The site on this Steinernema globin family profile domain-containing protein posed a problem of mixed chemistry. Its helices presented nonpolar side chains interspersed with acidic and polar ones, so a binder had to cover the greasy patches without stranding the groups beside them.

Target sequence: MGCMLVRPETLQKLKKRKKSHLPTYKSLRKSRTITFNLKQEDKDILIKHWEPTVLTQEPDLFLKTMMASIKDSPKLLDIISRKTSDPTAQGSIAEWPKLQQMARGNCAFFTKQIVTNKLNESLVRKDSEMLGAIHIQYAPHGFKPTFLDIWQSNMLFILEQISFHRHIDKINFLKAFAELSTFLCTLMVVEYEDSMQQVRQNERHLKKHNEKHVEHCRF

Starting minibinder, 67 residues: DERIAREIAEVIRTAPFPERTRRRFRLHLALFRSFDDPETRRRALRRYLRLVRRGAREVARRRRAAR

Structure prediction before any mutation:
Amino acid sequence: MGCMLVRPETLQKLKKRKKSHLPTYKSLRKSRTITFNLKQEDKDILIKHWEPTVLTQEPDLFLKTMMASIKDSPKLLDIISRKTSDPTAQGSIAEWPKLQQMARGNCAFFTKQIVTNKLNESLVRKDSEMLGAIHIQYAPHGFKPTFLDIWQSNMLFILEQISFHRHIDKINFLKAFAELSTFLCTLMVVEYEDSMQQVRQNERHLKKHNEKHVEHCRF
Amino acid sequence: DERIAREIAEVIRTAPFPERTRRRFRLHLALFRSFDDPETRRRALRRYLRLVRRGAREVARRRRAAR
């Protein structure tokens, strides 16, 4: 019901708009206007420390970040629970399998960008756009892009507690991670909002044709 | 933008945050101010202003409830 309908209609509308709106640059994918600001020294400090310094000292980084974010905004727990149809955690929230799975996915995402992709701009942008679009599936459950700001703040807070051999390396790492996570959050918000705009436009178009299947997209 | 950064600093200074919280917010503000790209810096600062204001309202609410 979600991603497949949005993707085909997004492509179809871009092709249609491209032909009728050339040379308008305002109707193109807004995520392309978000600058990737990592300099080589930012990439180098992130690559050097991600696994041997950060993940070694705090293997639960992403789980702790999610737990702190839920504490700061309890509505986030409801959003996650309703989307997955999982029973809520009946013991400690830290033991909830879905939350553990999301934390592992977040860790894999960042490790892919830093270690596998070496923070190559095209690869990071592509994966970040996909991640932003996937978050549309949480919109019916009350997800708001501002939750990403809470998440980023908690990530930075936990990262501040990591021990670095040299204090300057810690400062440089935190700045580089702030740049990376700001790019991710900004691009995800822009991509999320573009996807929501397409959903609303499709609903308006369907109403003009005297037919409405709000919960039901043809699959 | 220096105006947004000054507003964040003012909220950090005037809200009844614990001092450890103020130091944390000042560190994060410094990180975002250090961004080289003006548009990226402005967007990050706007988002952070919303977050710090949310924190200020929460701590103020707790102080009133404790009285």

The binder approached with its second and third helices and the loop between them. All structures and changes in binding described here came from computational prediction, and none was measured at the bench.

## Mutant 1: H28W

Binder H28, on helix 2, lay against target L156 and hydrogen-bonded to E160. H28W left the predicted hold on the target far looser than in the starting design. The tryptophan reached target L156, L174 and A178, but the hydrogen bond disappeared, as did the packing of binder F32 and R47 against target Q152 and D149. The indole was probably too bulky to fit without disturbing its neighbours.

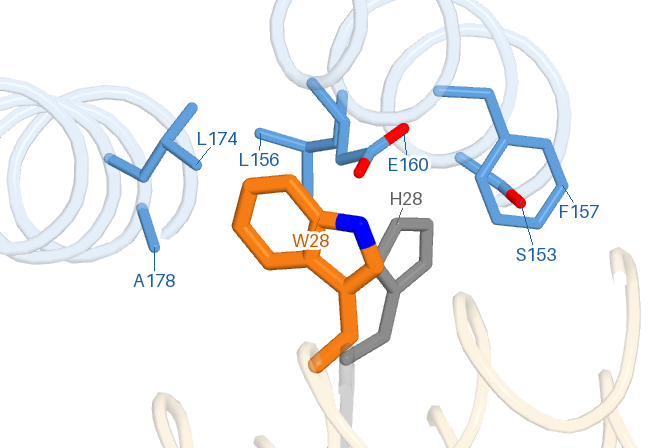
H28W, with the old side chain in gray, the new one in orange, and target residues including L156, E160, L174 and A178 in blue. In every panel, a dashed line is a polar contact in that particular model; a bond that most other predictions lack is treated as absent in the text.

## Mutant 2: E58R

Binder E58, on helix 3, had no lasting contact with the target. Once E58R was made, the modelled interaction was strengthened, and this mutant became the parent sequence. The arginine rested against target D72 and hydrogen-bonded to its backbone. A long, positive hydrogen-bond donor plausibly suited this acidic spot better than another carboxylate.

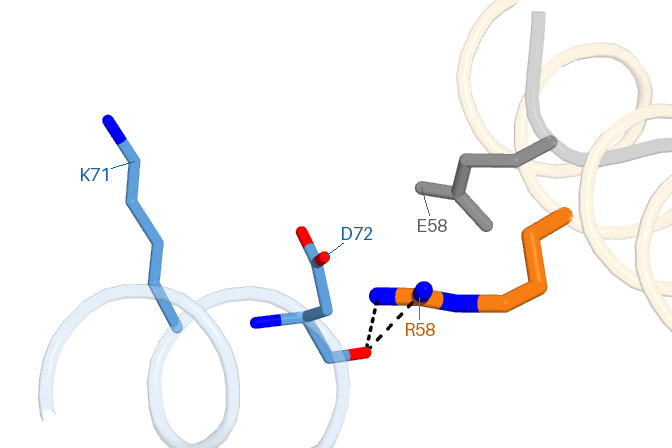
E58R beside target K71 and D72.

## Mutant 3: R24G and L51A

In the new parent sequence, R24 on helix 2 formed a salt bridge with target D72, hydrogen-bonded to S153 and N154, and leaned on F157. Binder L51, on helix 3, covered target D149 and I150. The prediction for R24G with L51A was a probable impairment. Glycine only grazed target F157 and E160, and alanine kept D149 alone. Both truncations removed interactions that new packing elsewhere apparently could not replace, though their separate costs were unresolved.

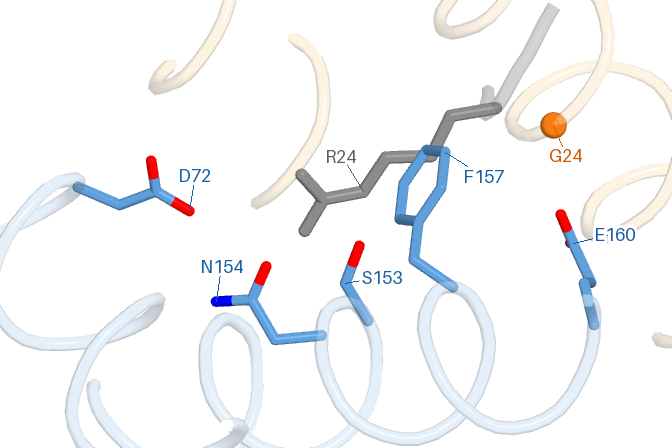
R24G with target D72, S153, N154, F157 and E160.

## Mutant 4: F35N

F35, in the binder's loop, sat across target A178, E179 and T182. In the calculation, F35N appeared to compromise binding severely. The mutant could not be placed reliably on the target. I suspect the ring anchored the loop, offering a broad nonpolar face that a small amide could not supply.

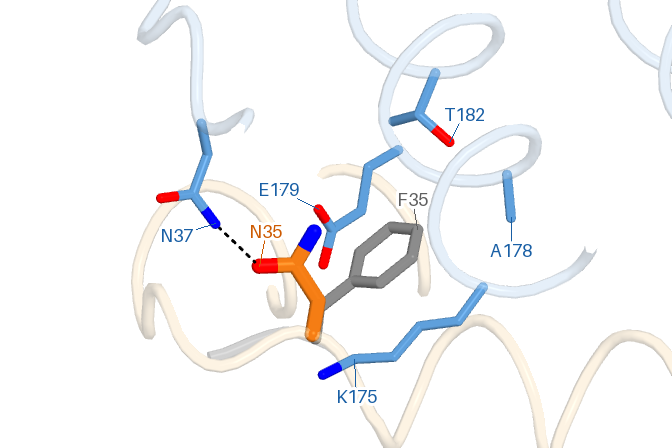
F35N near target A178, E179 and T182.

## Mutant 5: H28F

H28 of the parent sequence contacted target S153 and L156, with a hydrogen bond to S153. H28F left the computed grip much weaker. Phenylalanine met target L156 and F157 but could not make that bond, and binder R24, L27 and L31 each lost an interaction. Together with H28W, this suggested that the position needed a compact ring able to hydrogen-bond.

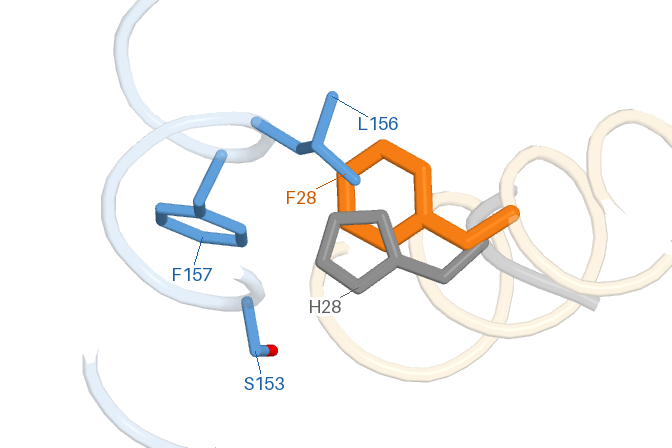
H28F with target S153, L156 and F157.

## Mutant 6: R24F and R54Y

Binder R24 engaged target D72, S153, N154 and F157, whereas R54, on helix 3, only brushed D72, S73 and I150. With R24F and R54Y in place, the predicted interaction was roughly preserved, and the parent sequence was kept.

F24 lay against target L156 and F157, while Y54 contacted I150 and hydrogen-bonded to the D72 backbone. Binder R50 gained a salt bridge to target D149, and binder R58 a hydrogen bond to the backbone of target K71. These gains may have offset the loss of R24's polar network.

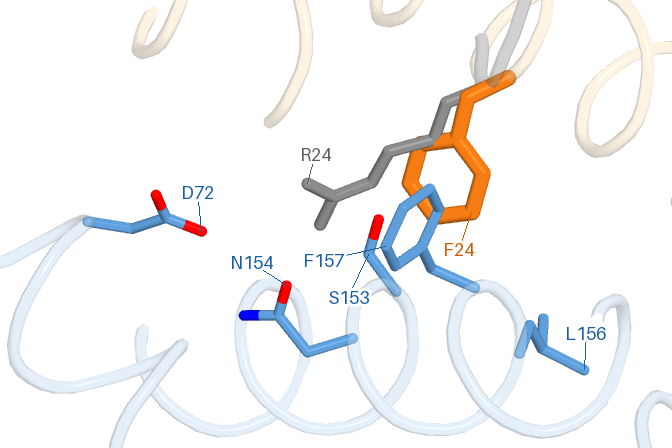
R24F among target D72, S153, N154, L156 and F157.

## Mutant 7: R24I and D37E

R24I replaced the same well-connected arginine, and D37E lengthened a binder loop residue that rested on target N37. The pair was computed to be a large impairment. Isoleucine retained only target F157, and glutamate still met N37. Losing the arginine's polar bonds with nothing in return was a likely cause, although D37E could have contributed.

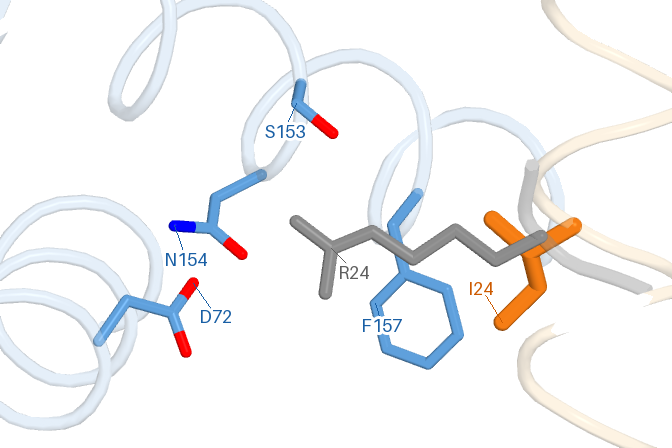
R24I with target D72, S153, N154 and F157.

## Mutant 8: R20D and D37Y

Binder R20, on helix 2, skimmed target F157, and binder D37 adjoined target N37. R20D with D37Y appeared to reduce binding in the model. D20 found no consistent partner, and Y37 hardly reached N37. Binder D36 gained a salt bridge to target K175, but binder F32 came off target Q152. Poorer seating around the loop may have been responsible, but neither substitution was tested alone.

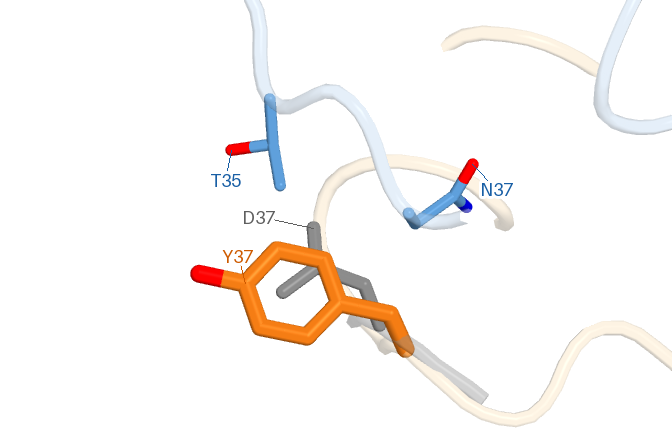
D37Y beside target T35 and N37.

## Mutant 9: D37L and R54K

D37L removed the binder's charge next to target N37, while R54K altered a marginal contact with target D72, S73 and I150. Together they left the expected hold far looser. Leucine lay against target T35 and N37, and lysine just reached T146. Binder T40 lost its hydrogen bond to target N37, and binder D36 came close to target E179. That broken bond and the approach of like charges could explain the loss.

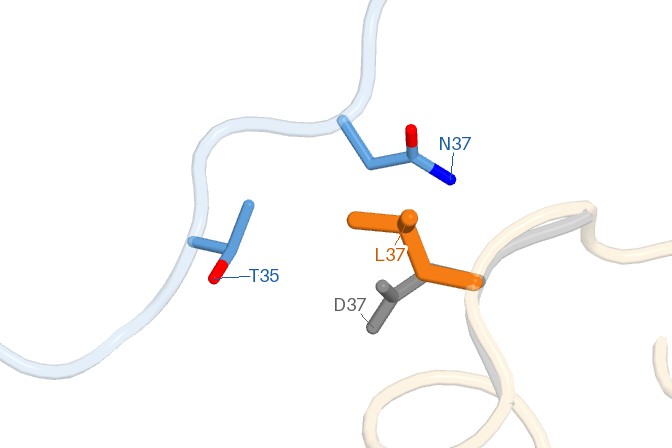
D37L beside target T35 and N37.

## Mutant 10: F32Y

Binder F32, on helix 2, rested against target Q152. Once F32Y was made, the predicted interaction was undermined. Tyrosine made only glancing contact with target Q152, L156 and T182. Perhaps there was no room for the longer side chain to settle where phenylalanine had.

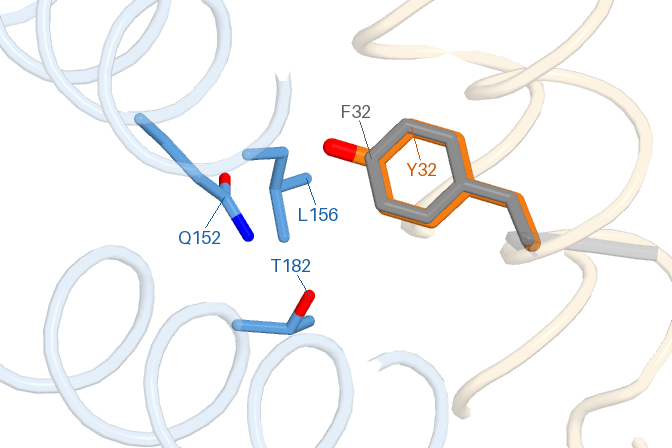
F32Y with target Q152, L156 and T182.

## Mutant 11: R20T and Y48M

Binder R20 and Y48 made faint contact with target F157 and S153, respectively. R20T with Y48M was modelled as a probable impairment, and a large one. Threonine still grazed F157, methionine had no regular target partner, and the binder shifted. Its R23 picked up target F157 and E160, but its H28 lost packing against S153 and L156, and its L31 left L156. Y48 may have helped position helix 2, although this pair could not establish that.

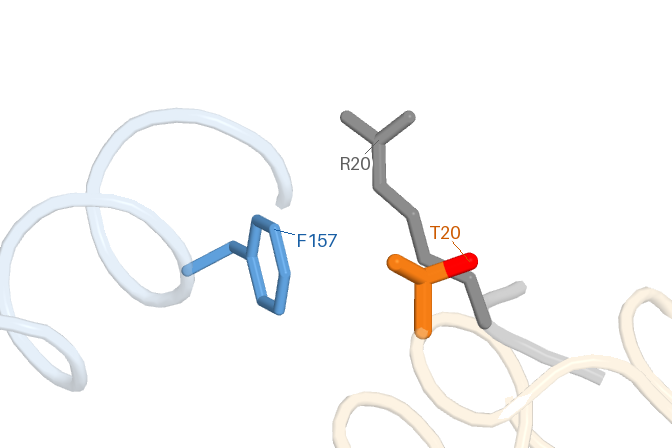
R20T beside target F157.

## Mutant 12: L31Y and F35Y

Binder L31, on helix 2, nestled among target L156, L174, K175 and A178, next to where F35 covered A178, E179 and T182. By the prediction, L31Y with F35Y appeared to damage binding badly. No trustworthy arrangement of the complex emerged. My inference was that this largely nonpolar surface could not accept extra bulk or a buried hydroxyl at one or both positions.

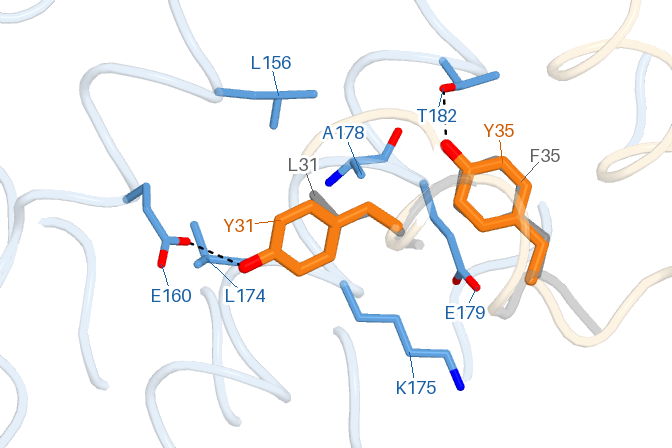
L31Y and F35Y with target residues including L156, L174, A178 and T182.

## Mutant 13: S34H and R58L

Binder S34, at the end of helix 2, lightly touched target K175, while binder R58 hydrogen-bonded to the backbone of target D72. S34H with R58L greatly loosened the computed hold. Histidine remained just as marginal at K175, and leucine no longer engaged the target. Since E58R alone had helped, losing that arginine was the likelier cause.

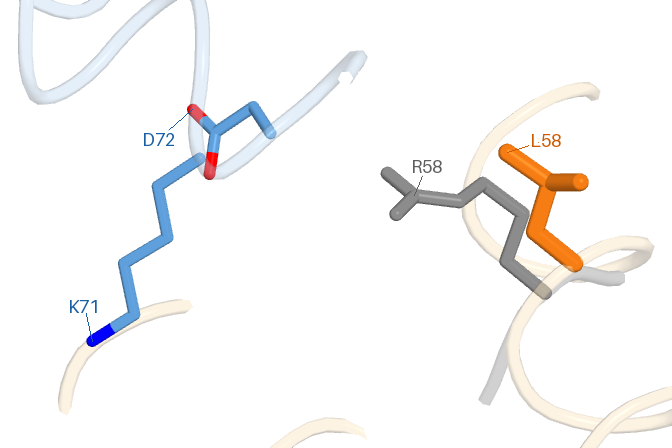
R58L near target K71 and D72.

## Mutant 14: T40E

Binder T40, early in helix 3, hydrogen-bonded to target N37. After T40E, the modelled interaction was sharply weakened. The binder's placement became too uncertain for contacts to be read. A longer, charged side chain probably could not reproduce threonine's close bond, and it may have been repelled by target E179.

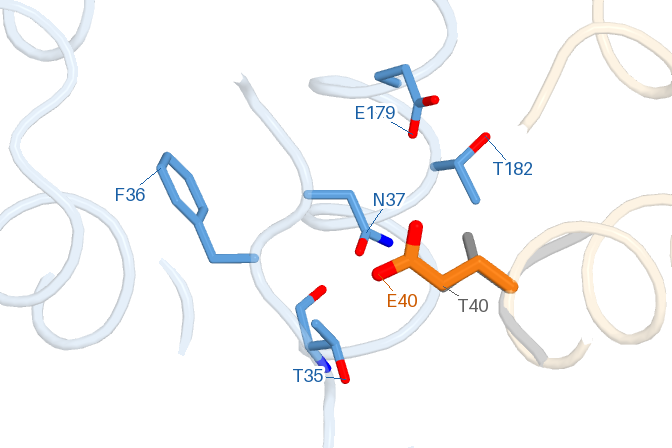
T40E, laid onto the parent sequence's pose, with target residues including N37, E179 and T182.

## Mutant 15: R20Q and F32N

Binder R20 lay at the fringe of target F157, and binder F32 against target Q152. The prediction for R20Q with F32N was a probable improvement, and both substitutions were carried forward.

Glutamine settled onto target F157, while asparagine only brushed T182. Binder L27 also gained F157 and binder H28 took over Q152, although binder D37 lost its contact with target N37. A smaller residue at 32 may have let helix 2 seat more closely, consistent with the setback from the larger tyrosine, but neither substitution could be credited alone.

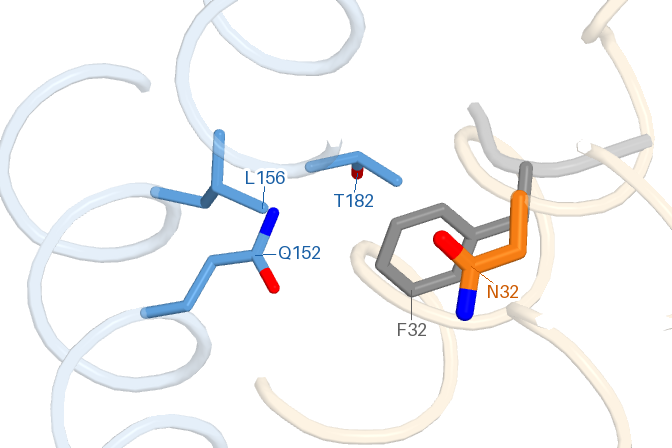
F32N with target Q152, L156 and T182.

## What the predictions favored

The best design overall combined R20Q, F32N and E58R. Its interface was modelled with confidence, and it was predicted to bind better than the starting design.

Final sequence: DERIAREIAEVIRTAPFPEQTRRRFRLHLALNRSFDDPETRRRALRRYLRLVRRGARRVARRRRAAR

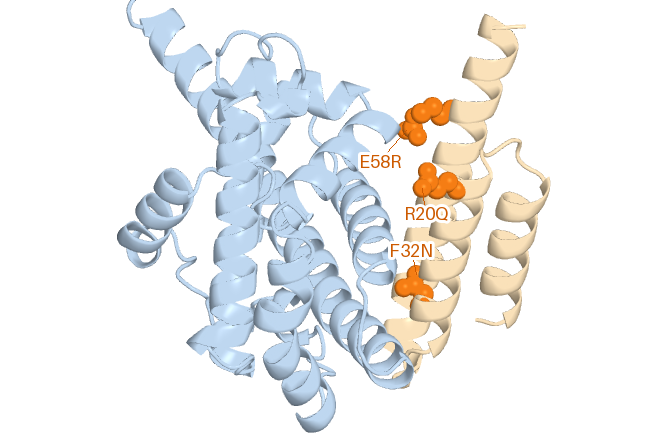
The final complex, with the target in pale blue, the binder in pale orange, and side chains that differ from the start as orange spheres.

The predictions favored a close-fitting nonpolar centre, with binder L31 and F35 covering the target surface around L156, L174, A178 and T182. Beside it, they preferred histidine at binder position 28, hydrogen-bonded to target S153. Target F157 gathered binder Q20, R23, R24 and L27, and the small N32 did well in company with Q20.

Around that centre, they favored specific polar partners: binder T40 for target N37, and binder R58 for the backbone of target D72. Binder R24 linked target D72, S153 and N154, and was replaced without predicted cost only by phenylalanine accompanied by R54Y. The final design also kept binder L51 against target I150, and salt bridges from binder D36 and R47 to target K39 and D149, though none of these was probed on its own.

The changes to avoid, on this evidence, were larger aromatics at 28, tyrosine at 32, asparagine at 35 and glutamate at 40. Tyrosines at 31 and 35, leucine at 58 and replacements of D37 or Y48 also fared poorly, but only paired substitutions supported those warnings.